# Designing a Nanobody Surface for a Mixed Strand-and-Helix Site

How can one small protein surface satisfy grease, positive charge and negative charge at once? That is the problem posed by this site on a DUF4160 domain-containing protein from Granulicella. One strand offers Ile4, Leu5, Arg6 and Phe7, flanked by Thr3 and Arg8. Beside it, helices present Phe63, Ala69, Ile70 and Ala74, with the acidic Glu73 and Glu77 close by. A binder must cover the oily patches while placing suitable partners near the charges.

Target sequence: MPTILRFRGFNIMVFTDDHEPAHIHARGRGVQAVFLLNCAGGPVLLQRSEGTTVAEEAALARFITENRAILCEAWEELHGHTRSA

The binder is a nanobody, a single antibody domain that makes contact mainly through three loops, CDR1 to CDR3. Residues are numbered sequentially along each chain.

Starting binder sequence: QVQLVESGGGLVQAGGSLRLSCAASGSVDSIDFVGWYRQAPGKERELVAAILILIDFAYYADSVKGRFTISRDNAKNTVYLQMNSLKPEDTAVYYCAAYDEDGDYPYWGQGTQVTVSS

Co-folded model of the target and the binder:
Amino acid sequence: MPTILRFRGFNIMVFTDDHEPAHIHARGRGVQAVFLLNCAGGPVLLQRSEGTTVAEEAALARFITENRAILCEAWEELHGHTRSA
Amino acid sequence: QVQLVESGGGLVQAGGSLRLSCAASGSVDSIDFVGWYRQAPGKERELVAAILILIDFAYYADSVKGRFTISRDNAKNTVYLQMNSLKPEDTAVYYCAAYDEDGDYPYWGQGTQVTVSS
């Protein structure tokens, strides 16, 4: 359950036992949101959230989008033998 | 507060090598990410290589894979970019950048020029 980056009190995380499609868990301050990465192309999309505000979700989406290439490579490293786009 | 200082740029012939250094000082224990970016005249700044410190993972752009190697020396708080098999299209100003644990992108070095002659 590694934290890849931190952003404004959120841990930006990839769970090693998650399945495709590639996604990011943002957890912090007792709240969380999950974003689809769309590593093959397309936008970062909010999949679900619990307790996050619209402003937090927008800031998280921008941060994840700015770092999508890195996060997709980290997803691949952590799931090395199983891959779908 | 983090300060970054790049060094190691210069003029080199195609096929040659250079090693860039990014020395960090200040609140260095909070750094999650160190990246090398480059900007050529008339182009947007692009990420070339990065270390994700929390998982000790190196990222490379496709254009430099197999030629560039990013590494760090924690005792010196320094990140290196070893650039081999340099091409004229690698000519750019190279910048190091760091995220701290807050995740903003406020810490840039001043840049170091790399010029690859044919």

In the starting model, the binder's Asp32 and Glu101 paired with target Arg6, its Asp104 paired with Arg8, and its Lys65 paired with Glu73. Between these charges, Phe33, Leu47, Leu52 and Tyr59 covered Ile70, while Phe57 lay against Glu73 and Glu77. Every structure and outcome below is a model's computed prediction, plausible but not tested in the laboratory.

At each step, substitutions were made in the parent sequence, meaning the best design so far.

## 1. Positions 33 and 105

This step placed isoleucine in place of Phe33 in CDR1 and lysine in place of Tyr105 at the end of CDR3. The pair ranked far better than the parent sequence and became the new parent. Phe33 had packed against target Leu5 and Ile70, whereas Ile33 only grazed Asn67 and Ile70. Neither Tyr105 nor Lys105 held a steady contact. Nearby, Asp32 gained contact with Leu5, Ala50 with Ile70, and Leu54 with Ile4. These shifts do not clearly account for so large a gain, and the two substitutions cannot be separated.

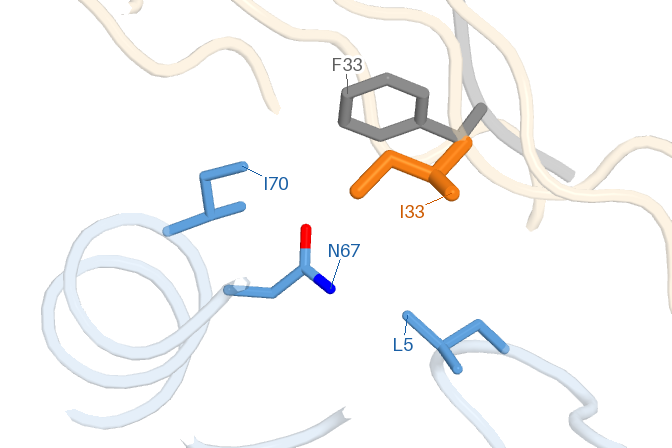
Isoleucine (orange) in place of the binder's Phe33 (gray), with target residues Leu5, Asn67 and Ile70 in blue. These views use one predicted model apiece and draw its polar contacts as dashes; the text goes by what most predictions agree on, which may be fewer bonds.

## 2. Positions 55 and 57

Two CDR2 residues changed: serine in place of Ile55 and arginine in place of Phe57. The predicted effect was strongly negative, and the parent sequence was kept. Ile55 had packed on Ile4, and Phe57 on Glu73, Ala74 and Glu77. The variant gave no trustworthy bound model, so its new contacts cannot be described. Arginine could in principle attract the two glutamates, but that may not have repaid the loss of two hydrophobic side chains.

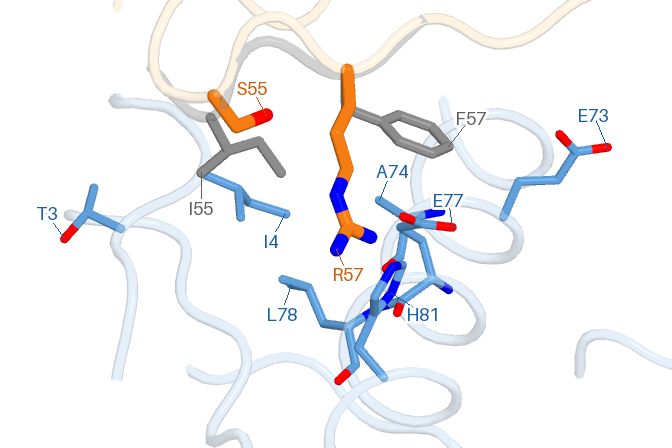
Serine in place of Ile55 and arginine in place of Phe57, laid onto the earlier design's pose near target residues Ile4, Glu73, Ala74 and Glu77.

## 3. Positions 32, 50 and 54

Here glycine stood in place of Asp32, valine in place of Ala50 and tyrosine in place of Leu54. The trio was computed to be far less favorable than the parent sequence, which stayed in place. Asp32 had formed a salt bridge with Arg6 and a hydrogen bond to that residue's backbone. Ala50 had touched Ile70, and Leu54 had covered Thr3, Ile4 and Leu5. No reliable pose emerged for the variant. One likely contributor is that glycine has no charged side chain to offer Arg6, though the other two changes may also have mattered.

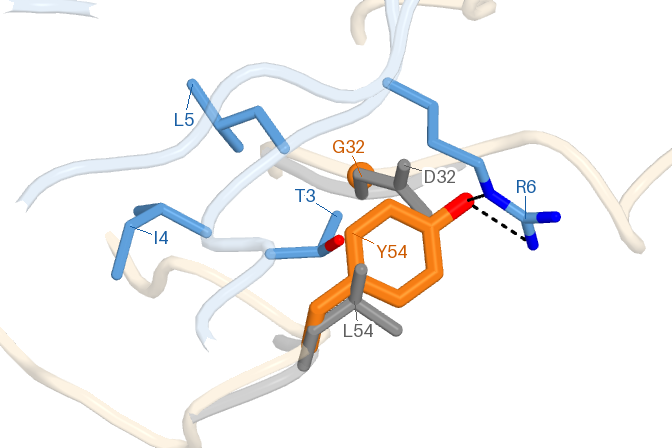
Glycine in place of Asp32 and tyrosine in place of Leu54, near target residues Thr3, Ile4, Leu5 and Arg6.

## 4. Positions 33, 54 and 99

Leucine replaced Ile33, isoleucine replaced Leu54, and leucine replaced Tyr99 in CDR3. Together they ranked better than the parent sequence and were carried forward. Leu33 packed on both Leu5 and Ile70, where Ile33 had made only loose contact. Ile54 kept Thr3 but gave up Ile4 and Leu5. Leu99 still covered Phe63, without the hydrogen bond Tyr99 had made to Glu66. In CDR3, a backbone hydrogen bond to Arg8 passed from Glu101 to Asp102. Fuller hydrophobic cover from Leu33 may have helped, but the three substitutions were not tested apart.

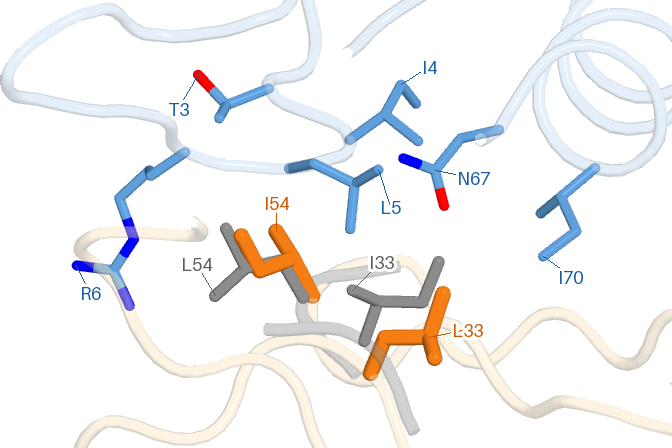
Leucine in place of Ile33 and isoleucine in place of Leu54, near target residues Thr3, Leu5 and Ile70.

## 5. Positions 54, 59 and 101

This step combined methionine in place of Ile54, arginine in place of Tyr59 and arginine in place of Glu101. It was predicted to weaken binding greatly, so the parent sequence did not change. Met54 held Thr3 and added Leu5. Arg59 formed a salt bridge with Glu73 but lost Ala69, and Lys65 no longer paired with that glutamate. Glu101 had formed a salt bridge with Arg6; Arg101 instead set a second positive charge beside it. That repulsion probably contributed to the loss.

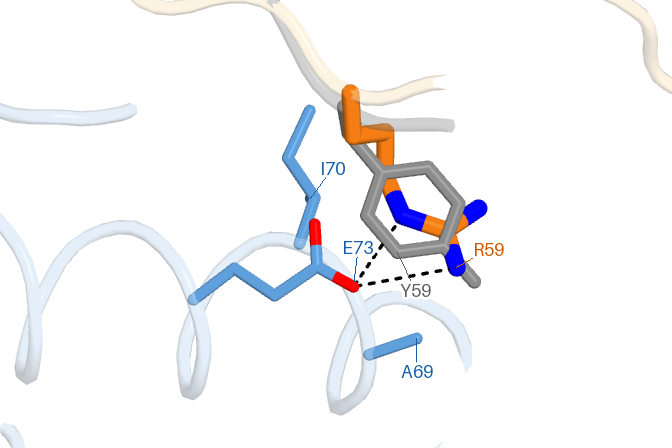
Arginine in place of the binder's Tyr59, near target residues Ala69, Ile70 and Glu73.

## 6. Positions 54 and 99

Leucine took the place of Ile54, and glutamine the place of Leu99. The result was practically level with the parent sequence, which was retained. Residue 54 touched Thr3 before and after, and residue 99 stayed against Phe63. With the direct contacts preserved, a near tie is unsurprising, although two small opposing effects could also cancel.

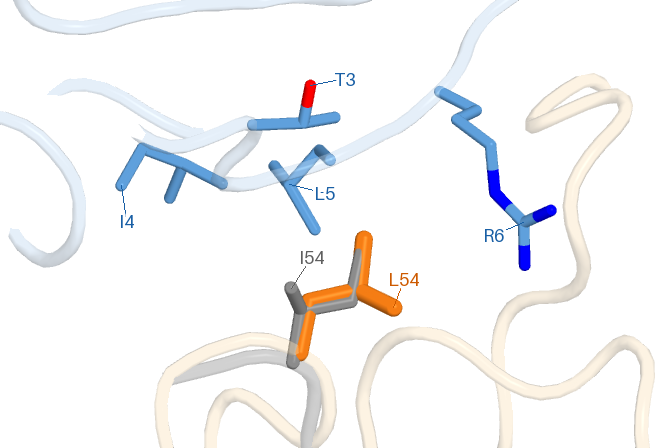
Leucine in place of the binder's Ile54, near target residues Thr3, Ile4, Leu5 and Arg6.

## 7. Positions 57 and 59

Tyrosine was placed at position 57 in place of phenylalanine, and asparagine at position 59 in place of tyrosine. This pair ranked far worse, leaving the parent sequence as it was. Phe57 had packed on Glu73, Ala74 and Glu77; Tyr59 had covered Ala69, Ile70 and Glu73. The model no longer settled on a dependable pose. Asparagine is smaller and more polar than tyrosine, so it was probably a poor cover for Ile70.

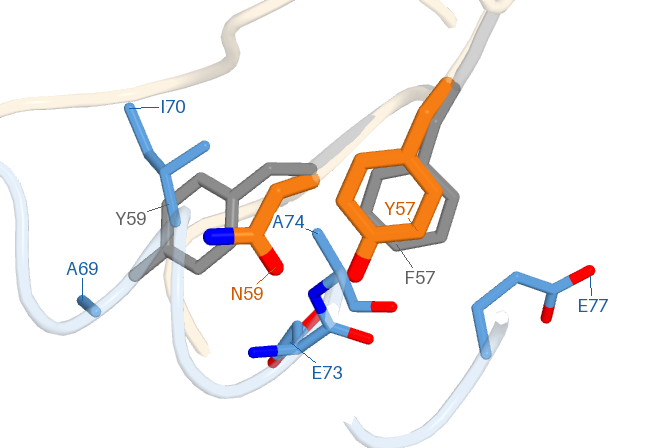
Tyrosine in place of Phe57 and asparagine in place of Tyr59, laid onto the earlier design's pose near target residues Ala69, Ile70, Glu73, Ala74 and Glu77.

## 8. Positions 32, 52 and 59

Serine in place of Asp32, isoleucine in place of Leu52 and valine in place of Tyr59 made up this step. Their combined effect was computed to be highly unfavorable, and none was adopted. Ser32 had no steady contact, so the salt bridge and hydrogen bond to Arg6 disappeared. Ile52 kept Ile70 but exchanged Leu5 for Ile4. Val59 moved from Ala69 and Ile70 to Ala74 while still touching Glu73, and Phe57 lost Glu73 and Ala74. The missing charge at position 32 is a plausible part of the cause.

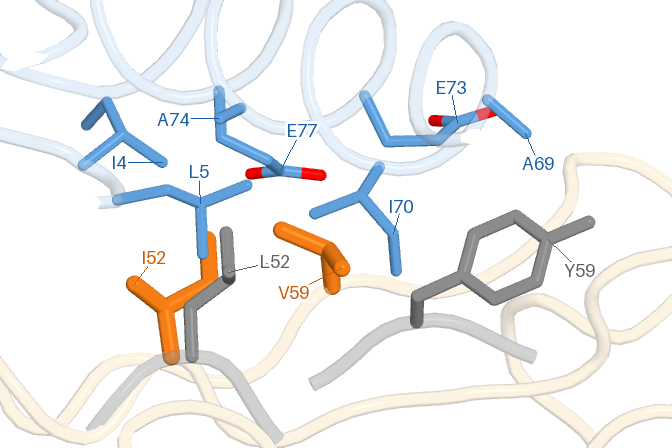
Isoleucine in place of Leu52 and valine in place of Tyr59, near target residues Ile4, Leu5, Ala69, Ile70 and Glu73.

## 9. Positions 59, 100 and 102

The substitutions were arginine in place of Tyr59, glycine in place of Asp100 and arginine in place of Asp102. Binding was predicted to be much weaker, and the parent sequence stood. Arg59 again paired with Glu73, while the contact with Ala69 and the Lys65 salt bridge were lost. Position 100 merely brushed Arg6 in both models. Asp102 had shared a backbone hydrogen bond with Arg8; Arg102 lost it and only skimmed Phe7 and Arg8. Putting a positive side chain near Arg8 was probably unhelpful.

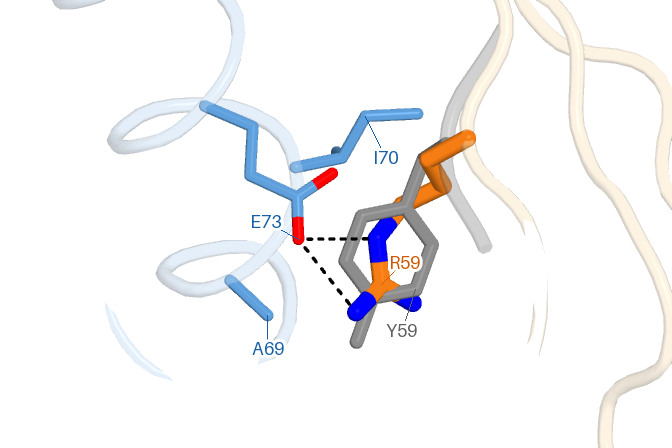
Arginine in place of the binder's Tyr59, near target residues Ala69, Ile70 and Glu73.

## 10. Positions 33 and 59

Valine stood in place of Leu33 and histidine in place of Tyr59. The variant ranked far below the parent sequence and was set aside. Val33 kept Leu5 but lost Ile70. His59 hydrogen-bonded to Glu73 and touched Ile70, yet no longer reached Ala69. Elsewhere, Leu52 lost Leu5 and Leu99 lost Phe63. The smaller valine likely left part of the oily surface less well covered.

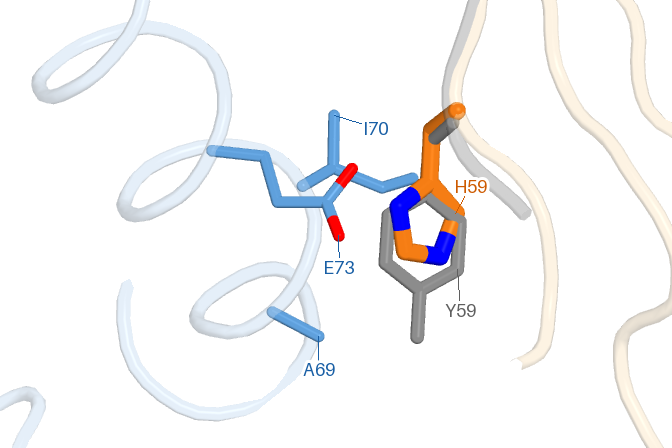
Histidine in place of the binder's Tyr59, near target residues Ala69, Ile70 and Glu73.

## 11. Positions 33 and 59

This time isoleucine replaced Leu33 and serine replaced Tyr59. The predicted effect was again strongly negative, so the parent sequence remained. Ile33 preserved both hydrophobic contacts, with Leu5 and Ile70. Ser59 hydrogen-bonded to Glu73 and touched Ile70, but lost Ala69. The Lys65 salt bridge and the contact between Leu99 and Phe63 also vanished. Serine is probably too small to replace the broad tyrosine ring.

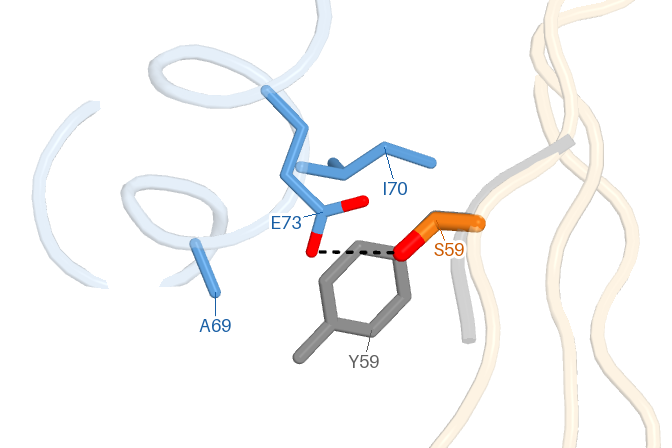
Serine in place of the binder's Tyr59, near target residues Ala69, Ile70 and Glu73.

## 12. Positions 101 and 103

Aspartate was put in place of Glu101 and phenylalanine in place of Gly103, both in CDR3. The pair was computed to be far worse than the parent sequence and was not kept. Asp101 retained the salt bridge with Arg6 and even gained a backbone hydrogen bond with Arg8. Phe103, however, found no steady contact, while Leu33 lost Leu5 and Asp102 lost its backbone bond. Bulk in place of glycine may have disturbed the loop.

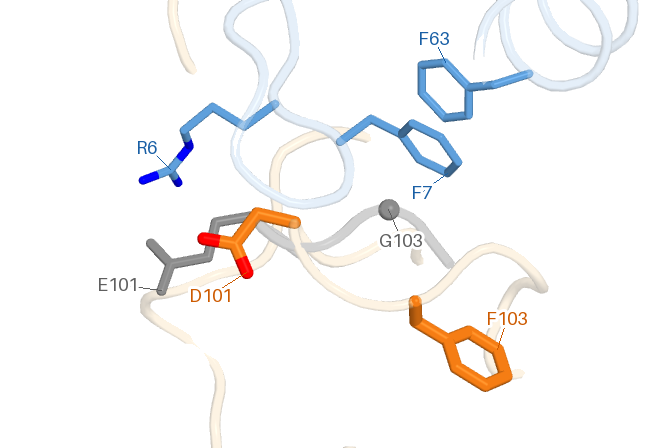
Aspartate in place of Glu101 and phenylalanine in place of Gly103, near target residues Arg6, Phe7 and Phe63.

## 13. Positions 32 and 33

Serine occupied position 32 in place of aspartate, beside phenylalanine in place of Leu33. Binding was predicted to weaken severely, and the parent sequence was preserved. Phe33 still packed on Leu5 and Ile70, but Ser32 only grazed Leu5 and Arg6. Loss of the negative charge facing Arg6 is the likelier explanation, although Phe33 cannot be cleared.

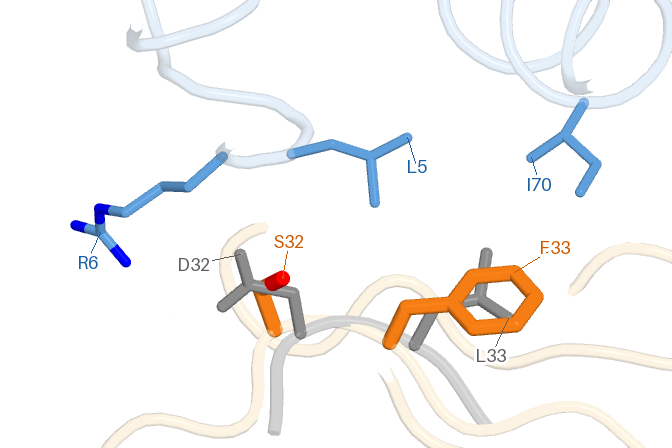
Serine in place of Asp32 and phenylalanine in place of Leu33, near target residues Leu5, Arg6 and Ile70.

## 14. Positions 50 and 101

Lysine went in place of Ala50 and tyrosine in place of Glu101. This combination ranked worse, though not drastically so, and the parent sequence held. Lys50 packed on Ile70 more firmly than Ala50 had. Tyr101 stayed against Arg6 and gained a backbone hydrogen bond with Arg8, but could not keep the salt bridge. Leu33 and Leu47 also lost hydrophobic contacts. The missing charge pair may explain part of the decline.

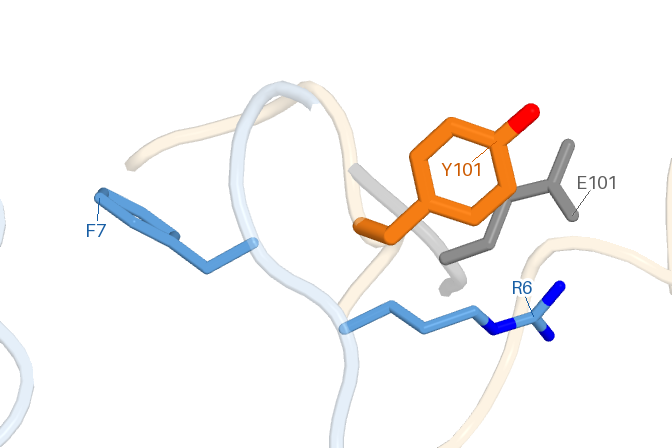
Tyrosine in place of the binder's Glu101, near target residues Arg6 and Phe7.

## 15. Positions 30 and 32

Glutamate replaced Ser30, and tyrosine replaced Asp32. The outcome was far worse than the parent sequence, which was left unaltered. Glu30 made no steady contact. Tyr32 packed on Leu5 and Arg6 but lacked the charge that Asp32 had offered, and the salt bridge from Glu101 to Arg6 was lost too. Contact alone apparently did not compensate for the lost charge pairing.

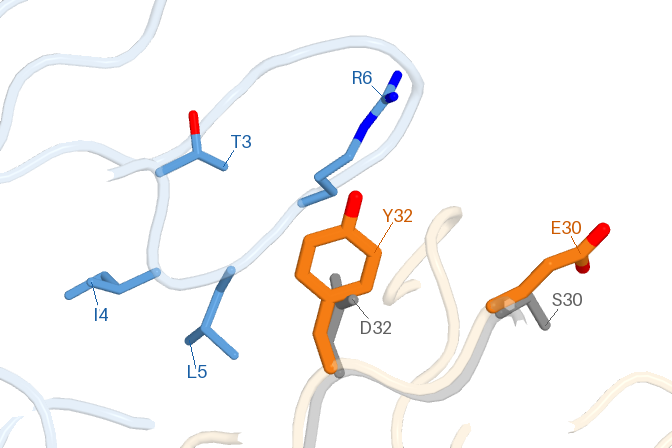
Glutamate in place of Ser30 and tyrosine in place of Asp32, near target residues Leu5 and Arg6.

## 16. Positions 54 and 57

Valine was introduced in place of Ile54 and tyrosine in place of Phe57. The model ranked this pair worse than the parent sequence, and neither change was taken up. Val54 only skimmed Thr3. Tyr57 formed a hydrogen bond to Glu73 and still packed on Glu73 and Glu77, but gave up Ala74. The extra polar contact evidently did not offset the rest, perhaps because the smaller valine covered less surface.

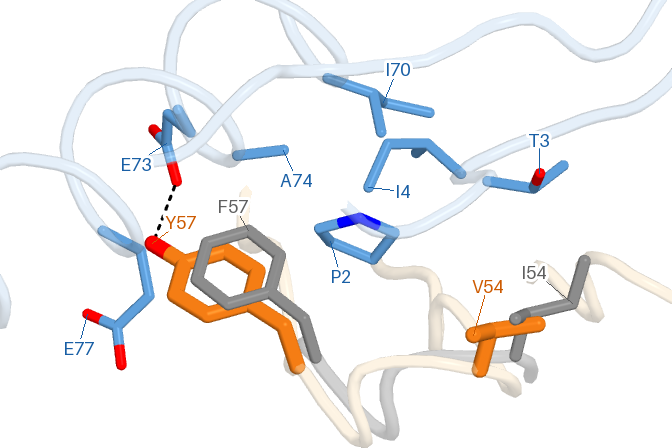
Valine in place of Ile54 and tyrosine in place of Phe57, near target residues Thr3, Glu73, Ala74 and Glu77.

## The resulting design

The best design overall was the one formed at step 4. Relative to the start it carries leucine in place of Phe33, isoleucine in place of Leu54, leucine in place of Tyr99 and lysine in place of Tyr105, and it is predicted to be far better.

Final binder sequence: QVQLVESGGGLVQAGGSLRLSCAASGSVDSIDLVGWYRQAPGKERELVAAILIIIDFAYYADSVKGRFTISRDNAKNTVYLQMNSLKPEDTAVYYCAALDEDGDKPYWGQGTQVTVSS

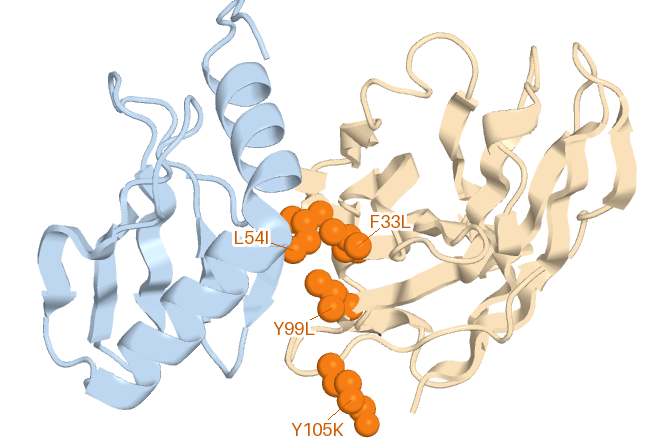
The whole final complex, with the target in pale blue, the binder in pale orange, and the side chains that differ from the start as orange spheres.

## What this target wants from a binder

The predictions favor negative charge opposite Arg6. At position 32, glycine, serine and tyrosine all appeared in far worse variants, always with other changes, so aspartate is the best-supported choice. Glutamate suits position 101: arginine and tyrosine came with losses, and so did aspartate, though it kept the salt bridge and arrived with Phe103. Near Arg8, Asp102 and Asp104 are worth keeping, and added positive charge is best avoided.

On the helix, Tyr59 stands out. Arginine, asparagine, valine, histidine and serine all accompanied large losses, and wherever a pose could be read, contact with Ala69 was gone. A new bond to Glu73 was not enough. Position 57 favors phenylalanine over arginine or tyrosine, again judged only in combinations.

For the oily strand and Ile70, leucine is favored at position 33, with Leu47, Leu52 and Ile55 adding cover. Position 54 accepts isoleucine and perhaps leucine, while position 99 accepts leucine and perhaps glutamine, since that pair came out level. Lys65 offers a useful partner for Glu73. Lys105 belongs to the best design, but its contacts do not show why. Above all, the predictions advise against trading a broad hydrophobic contact or a matched charge for a single new polar bond.